Changes to a minibinder against a type 1 glutamine amidotransferase

The target is a type 1 glutamine amidotransferase from Deferribacterales.

Target sequence: MKIIISDNNDSFTHNLAHLVFRVSGFEPEVIPWMKLEQSKLPEAGHLFISPGPGCPAEYPLYSFITALHIPVTGICLGMQILNEIHGGQTMRAPEPVHGKTDTIIWQNNSYTVARYHSLYCGSVAECFDITAENTEGLPMIIRHKTKPFTGFQFHPESFLTEKGEEFIRYALAK

Starting binder: DIEYLKNKVAQYAGKEYLLSDLAKKLGLSSEKNSEALLYFAEELGYIIRDDFNIILKEEDGKYYITIKNKEDN

Computed backbone of the complex, before any changes:
């Protein structure tokens, strides 16, 4: 299986790549987002969109994803990008988030996750289901209703995230 | 000052450090709490993201950090 990570100028993309390798057994190819070759993506087994600075409007190249049929997973900024290209909206989170972790309820279990962001999905596009929220009702995991597209508003690759492998396994499962 | 921090970080690039040791060298924390140190590493990564990558590793209950210059990949 060919796995690609599109790097949005994140400092921890190698930790994401290591987690994906540990779960899948396939070493991901890390490609700077500006250098993605769209014509080769339909042959990939999975595309990951990394965390990164700024907001989705700064990454217009990703609009082509709405035409893909391969699995796609967005992490933090990547979730916001997936949501916005499908018609959702990014908003500024209330200030500040103390402790840099959050609690989510997912599949009837509670998880501590690394959350560090000033932005969140203020509206989720109708083509996505919200499959996890934090205790304040903020969307934390989204899943496209008909395509294998998944978004996480937290960092599965962080050592502050409980059982990060389980979230990546969920994203890889089809 | 971000430029001062980036210049200071450049002196430690390329070598693996115990995370608590690098934090102390950068003058940012003397605390040994693992959660606080991991948070320090994540904030540092955000601040220096344009010039550096960070690799965090855990071994035997300790965290290690390597800072690498970004290169044209």
């Amino acid at each position: 299986m060919k796995i690609i990570i599109s790097d949005n100028n994140d400092s921890f993309t190698h930790n994401l790549a290591h987690l994906v390798f540990r779960v899948s057994g396939f070493e991901p190819e890390v490609i700077p987002w500006m250098k993605l070759e769209q014509s080769k993506l339909p042959e990939a087994g999975h595309l990951f969109i990394s965390p990164g600075p700024g907001c989705p409007a700064e990454y217009p190249l990703y609009s082509f994803i709405t035409a893909l049929h391969i699995p796609v997973t967005g992490i933090c900024l990547g979730m916001q990008i997936l949501n916005e290209i499908h018609g959702g909206q990014t908003m500024r989170a209330p200030e500040p988030v103390h402790g840099k972790t959050d609690t989510i309820i997912w599949q009837n279990n509670s998880y501590t996750v690394a959350r560090y962001h000033s932005l969140y999905c203020g509206s989720v596009a109708e083509c996505f289901d919200i499959t996890a929220e934090n205790t304040e009702g903020l969307p934390m995991i989204i899943r496209h209703k008909t395509k294998p597209f998944t978004g996480f508003q937290f960092h599965p690759e962080s050592f502050l995230t409980e059982k990060g492998e389980e979230f990546i396994r969920y994203a890889l499962a089809k | 000052d971000i430029e001062y921090l980036k210049n200071k970080v450049a002196q430690y690039a390329g070598k693996e450090y115990l995370l608590s040791d690098l934090a102390k060298k950068l003058g940012l924390s003397s605390e040994k709490n693992s959660e606080a140190l991991l948070y320090f590493a994540e904030e540092l990564g955000y601040i220096i993201r344009d010039d550096f990558n960070i690799i965090l590793k855990e071994e035997d209950g300790k965290y290690y950090i390597t800072i690498k210059n970004k290169e044209d990949n």

All structures and outcomes here are computed, and none has been confirmed by experiment.

The first trial, L56M, ranks higher than the starting binder and becomes the current lead. Like the leucine, this first-strand methionine rests against target F12 and F159 and hydrogen bonds to target N15 through its backbone. The partners are the same, so the flexible, unbranched side chain may simply fit the aromatic rings better.

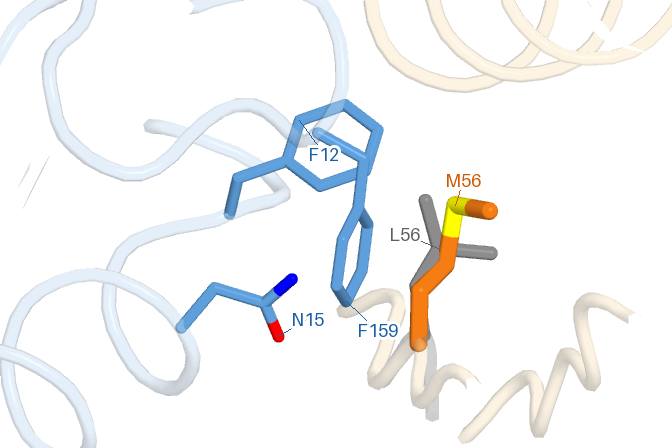
L56M beside target F12, N15 and F159, with the old side chain gray, the new one orange and target residues blue. Only one of the repeated predictions is pictured each time, with dashes for its possible hydrogen bonds; a bond that most other predictions lack is treated as absent in the text.

With R49Q/K57W, predicted binding is essentially unchanged, and the current lead stays. In the binder's loop, glutamine keeps arginine's contact with target P53 and adds a backbone hydrogen bond to target S11. On the strand, tryptophan only grazes target F159, as lysine did, while binder E58 loses its contact with that ring.

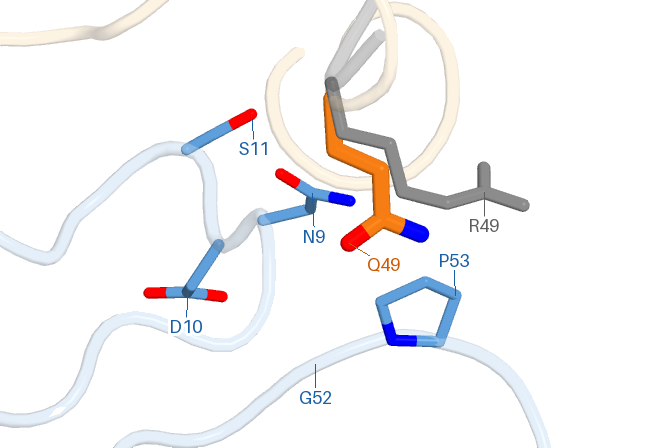
R49Q with target N9, D10, S11, G52 and P53.

A41S/E43Y ranks far lower and is dropped. Both positions are in the binder's third helix, where A41 only brushes target F12 and E43 has no steady partner. The variant has no reliable modelled pose, and those sparse contacts don't explain why.

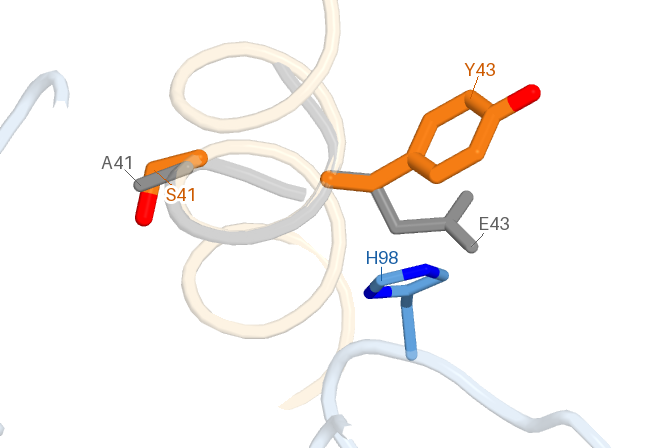
E43Y and A41S overlaid on the earlier design's pose, near target H98.

The calculation strongly disfavors R49K/M56F, and it is discarded. It finds no convincing placement for the binder. A rigid phenylalanine may crowd target F12 and F159 where methionine fits, though the lysine replacing arginine against target P53 could also contribute.

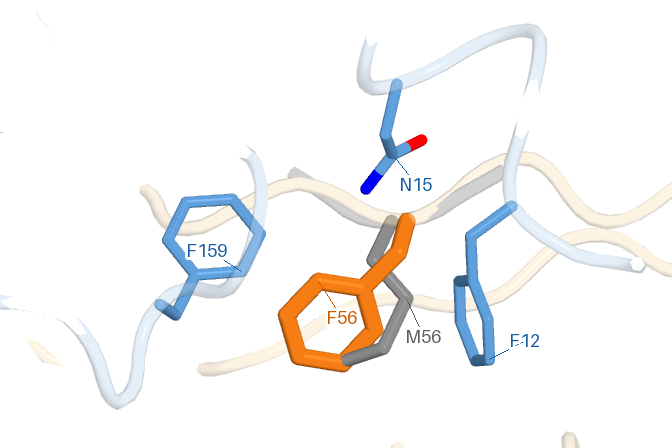
M56F superimposed on the earlier pose, with target F12, N15 and F159.

E43D/I55L is predicted to improve binding and becomes the current lead. The shorter acid on the helix packs against target H98 and hydrogen bonds to it, where glutamate had no stable contact. On the strand, isoleucine was only skimming target H14 and N15, whereas leucine settles against target H18. Either new contact could account for the gain.

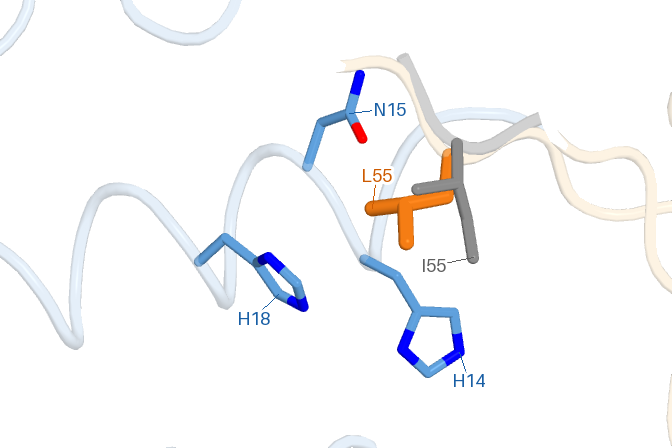
I55L with target H14, N15 and H18.

G45N is expected to be a much weaker binder, so the glycine stays. This third-helix residue hydrogen bonds to target S11 through its backbone, and with asparagine the model cannot dock the binder confidently. Such a close approach probably leaves little room for a side chain, or needs a backbone shape that glycine adopts most easily.

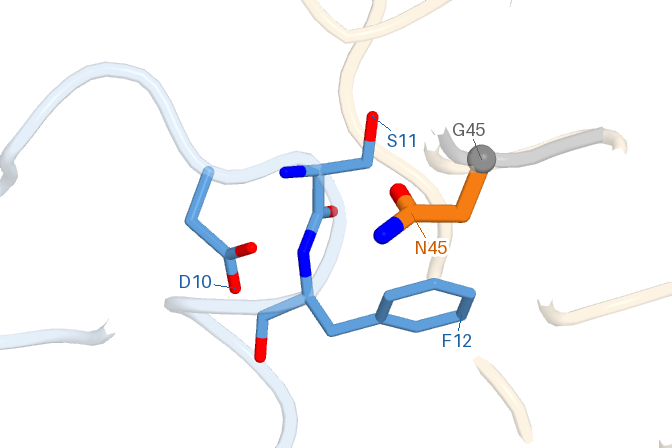
G45N placed on the earlier pose, beside target D10, S11 and F12.

For E42D/R49I, predicted binding is sharply reduced, with no dependable pose, and neither change is kept. Binder E42 lies against target Y116 and hydrogen bonds to target S158. Aspartate may hold its charge too close to the helix, in partly nonpolar surroundings, while branched isoleucine may suit target P53 less well than arginine. The pair doesn't separate these possibilities.

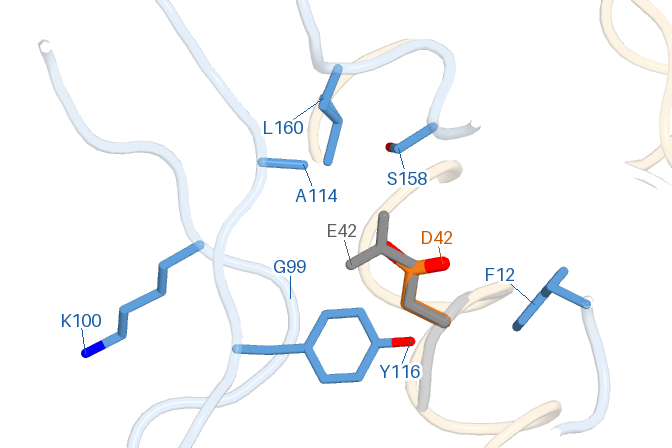
E42D overlaid on the earlier pose, among target F12, G99, K100, A114, Y116, S158 and L160.

R49V/F52L also ranks far lower and is set aside, again without a trustworthy pose. It shortens the loop residue that meets target P53 and removes the ring from a strand residue whose backbone hydrogen bonds to target S11. Leucine could make that same bond, so a disturbed loop and strand shape is one possible cause.

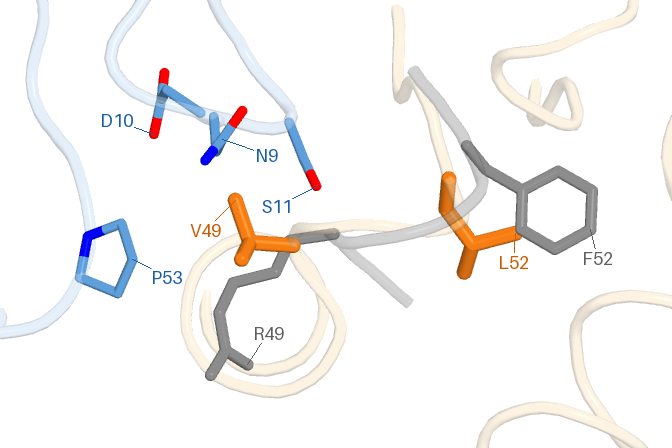
R49V and F52L with target N9, D10, S11 and P53.

L55A/K57R is predicted to impair binding severely, and the current lead stands. No clear binding arrangement emerges. Alanine gives up most of the side chain that covered target H18, which seems a likelier cause than exchanging positive residues at binder position 57, at the fringe of target F159.

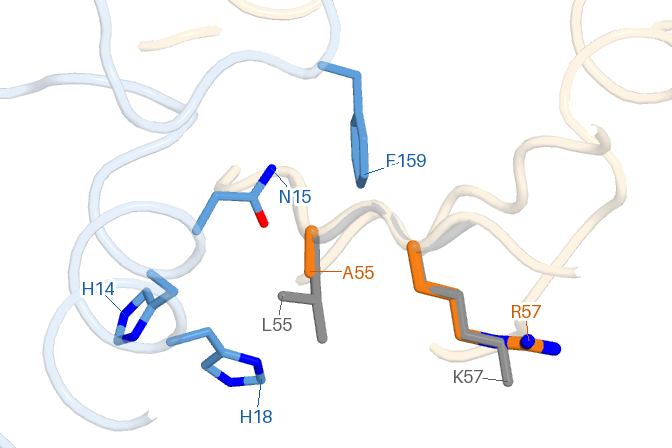
L55A and K57R laid onto the earlier pose, with target H14, N15, H18 and F159.

L38I/Y46W ranks lower and is not kept. In the third helix, isoleucine retains leucine's contacts with target F159 and L160, but tryptophan lies against target G52 and H117 instead of tyrosine's partner, target H98. Binder Y39 also loses target G99, and binder R49 loses target P53. The larger ring may be shifting its neighbors, although isoleucine is also less suited to a helix.

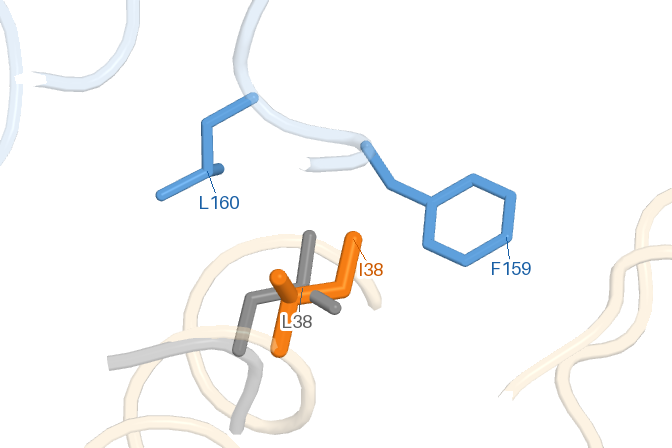
L38I against target F159 and L160.

The calculation favors Y39V/K68F, making it the current lead. Valine on the helix keeps the contact with target K100 but gives up tyrosine's contacts with target G99 and L160. On the second strand, phenylalanine packs against target H14, where lysine had no regular partner, and binder L55 now rests on H14 too. Better nonpolar cover for that histidine plausibly helps, though valine may share the credit.

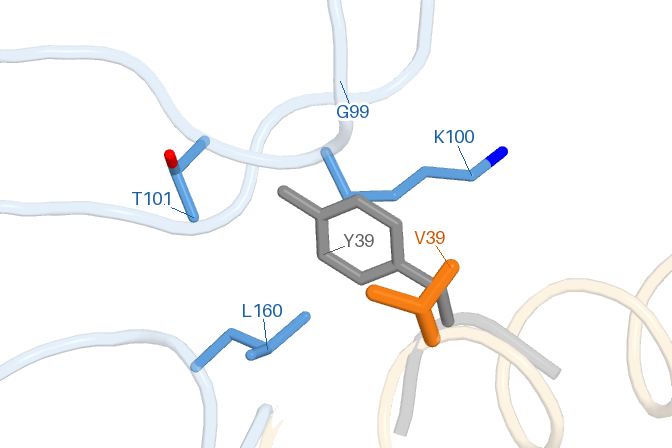
Y39V with target G99, K100, T101 and L160.

Predicted binding falls steeply with K57E/K70L, which is rejected. Leucine cannot make the hydrogen bond from binder loop residue K70 to target N9 and finds no other lasting contact. Binder R49 also comes away from target P53. Position 57 stays marginal to target F159, so the lost polar contact is the more visible explanation, but the charge reversal could matter too.

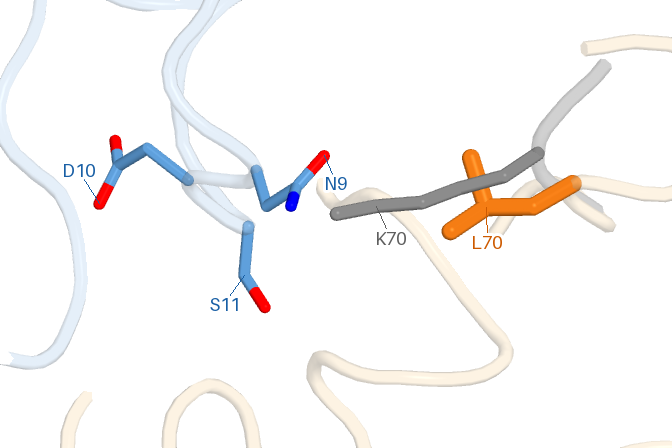
K70L near target N9, D10 and S11.

E42A/D50G is expected to be a stronger binder and takes over as the current lead. Alanine still touches target Y116, while giving up glutamate's contact with target F12 and its hydrogen bonds to target Y116 and S158. In the loop, glycine replaces aspartate's hydrogen bond to target N9 with one between the two backbones.

Nearby, binder K70 trades its hydrogen bond to target N9 for packing there and a salt bridge with target D7. Binder I54 gains contact with target S11, while binder F52 loses its backbone bond to it. Removing the two acids may spare the cost of burying charge and let the loop settle near acidic target D7 and D10.

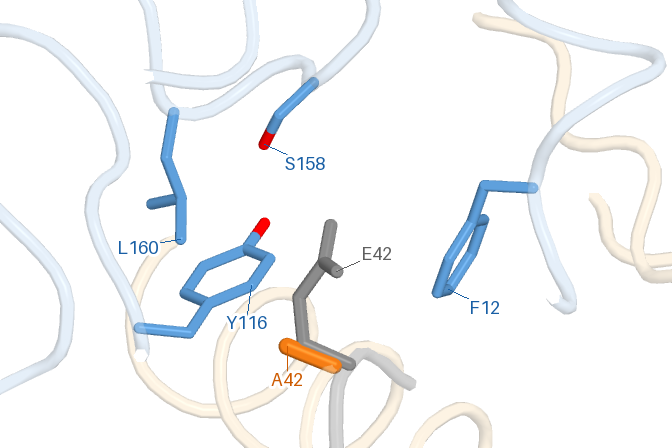
E42A with target F12, Y116, S158 and L160.

A42L/N53S is disfavored by the calculation and goes no further. Leucine meets target F12 and L160 in place of Y116. On the strand, serine only skirts target D10, S11 and H14, where asparagine packed on H14, and binder F68 loses that histidine as well. Thinner cover of H14 may outweigh whatever leucine adds.

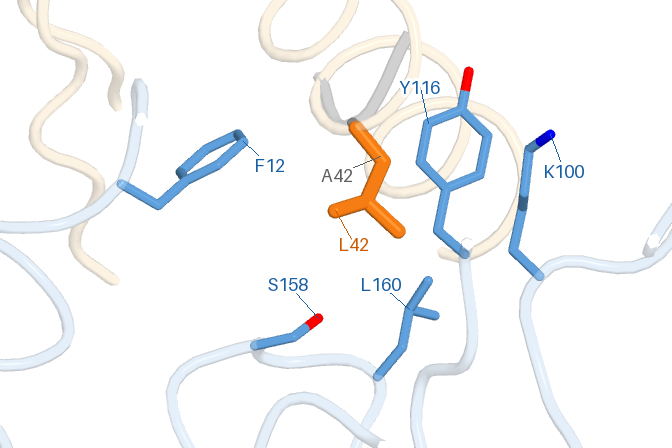
A42L among target F12, K100, Y116, S158 and L160.

N33D/R49Q ranks about level with the current lead, which is retained. Binder loop position 33 has no consistent target contact with either residue, and glutamine again preserves the packing on target P53. That contact appears to depend more on side-chain shape than on positive charge.

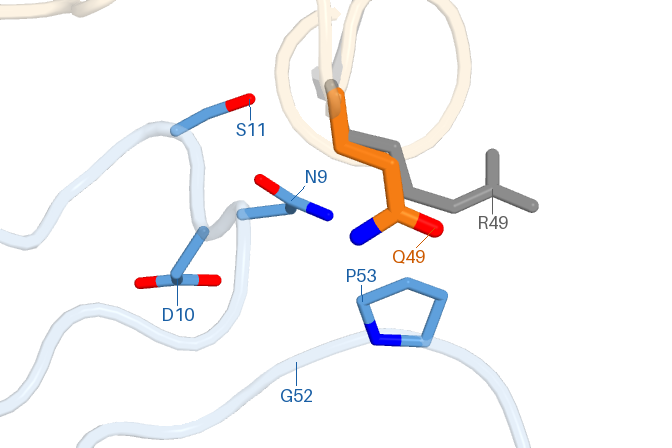
R49Q beside target N9, D10, S11, G52 and P53.

On its own, F52S is predicted to impair binding greatly, so phenylalanine remains. It makes only glancing contact with target D10 and S11, yet with serine the backbone bond from binder G50 to target N9 disappears, as does binder I54's packing on target S11. The ring probably supports the binder's own loop and strand, positioning the residues that do meet the target.

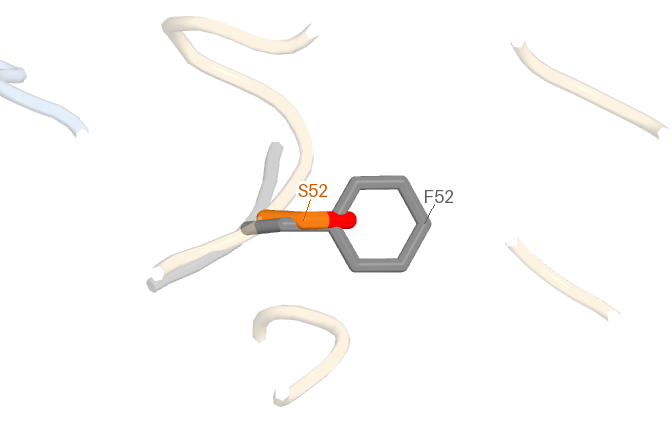
Close-up of F52S, with no target residue near enough to be drawn.

L55P/N73A ranks far lower and is not carried forward, since the model finds no credible pose. Proline removes the leucine lying against target H14 and N15 and likely distorts the strand between binder I54 and M56, whose backbones both hydrogen bond to the target. Terminal N73 hardly reaches target P32 and K35, making it the less likely cause.

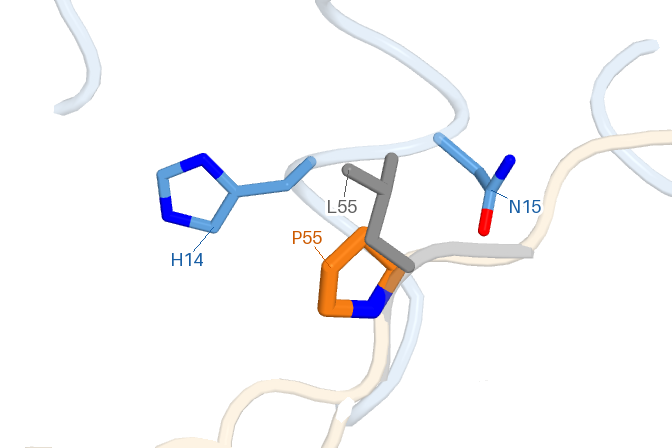
L55P overlaid on the earlier pose, with target H14 and N15.

The best design overall carries Y39V/E42A/E43D/D50G/I55L/L56M/K68F. It ranks far higher than the start and has a confidently predicted interface.

Final binder: DIEYLKNKVAQYAGKEYLLSDLAKKLGLSSEKNSEALLVFAADLGYIIRGDFNILMKEEDGKYYITIFNKEDN

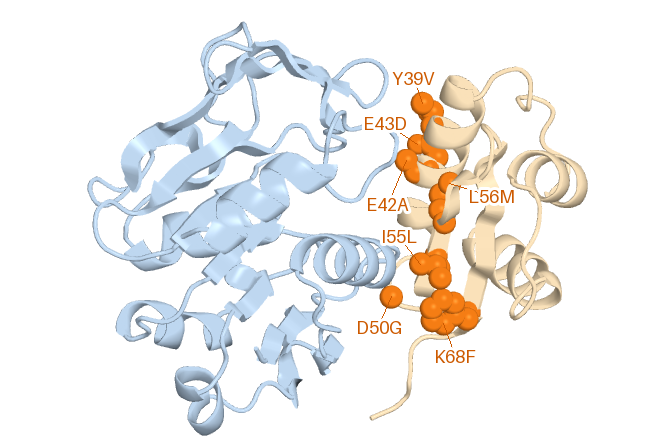
The whole final complex, with the target pale blue, the binder pale orange and side chains that differ from the start as orange spheres.

The predictions favor a binder that lays backbone along target N9, S11 and N15, using G45, G50, I54 and M56, and surrounds those hydrogen bonds with well-fitted packing. Target F12 and F159 suit nonpolar side chains, especially flexible M56, with binder I54 on F12 and binder L38, E58 and Y63 on F159. Target H14 is covered by binder N53, L55 and F68.

Along the helix, the favored design has small V39 against target K100, small A42 against target Y116, and Y46 against target H117. Its salt bridges join binder D43 to target K100 and binder K70 to target D7. Arginine or glutamine at binder position 49 serves for target P53, and F52 appears to hold the neighboring contacts in place.

The clearest things to avoid, on these predictions, are asparagine in place of G45 and serine in place of F52. Paired changes also argue, less certainly, against alanine or proline at 55, phenylalanine at 56, tryptophan at 46, aspartate or leucine at 42, short branched residues at 49, and loss of the lysine at 70.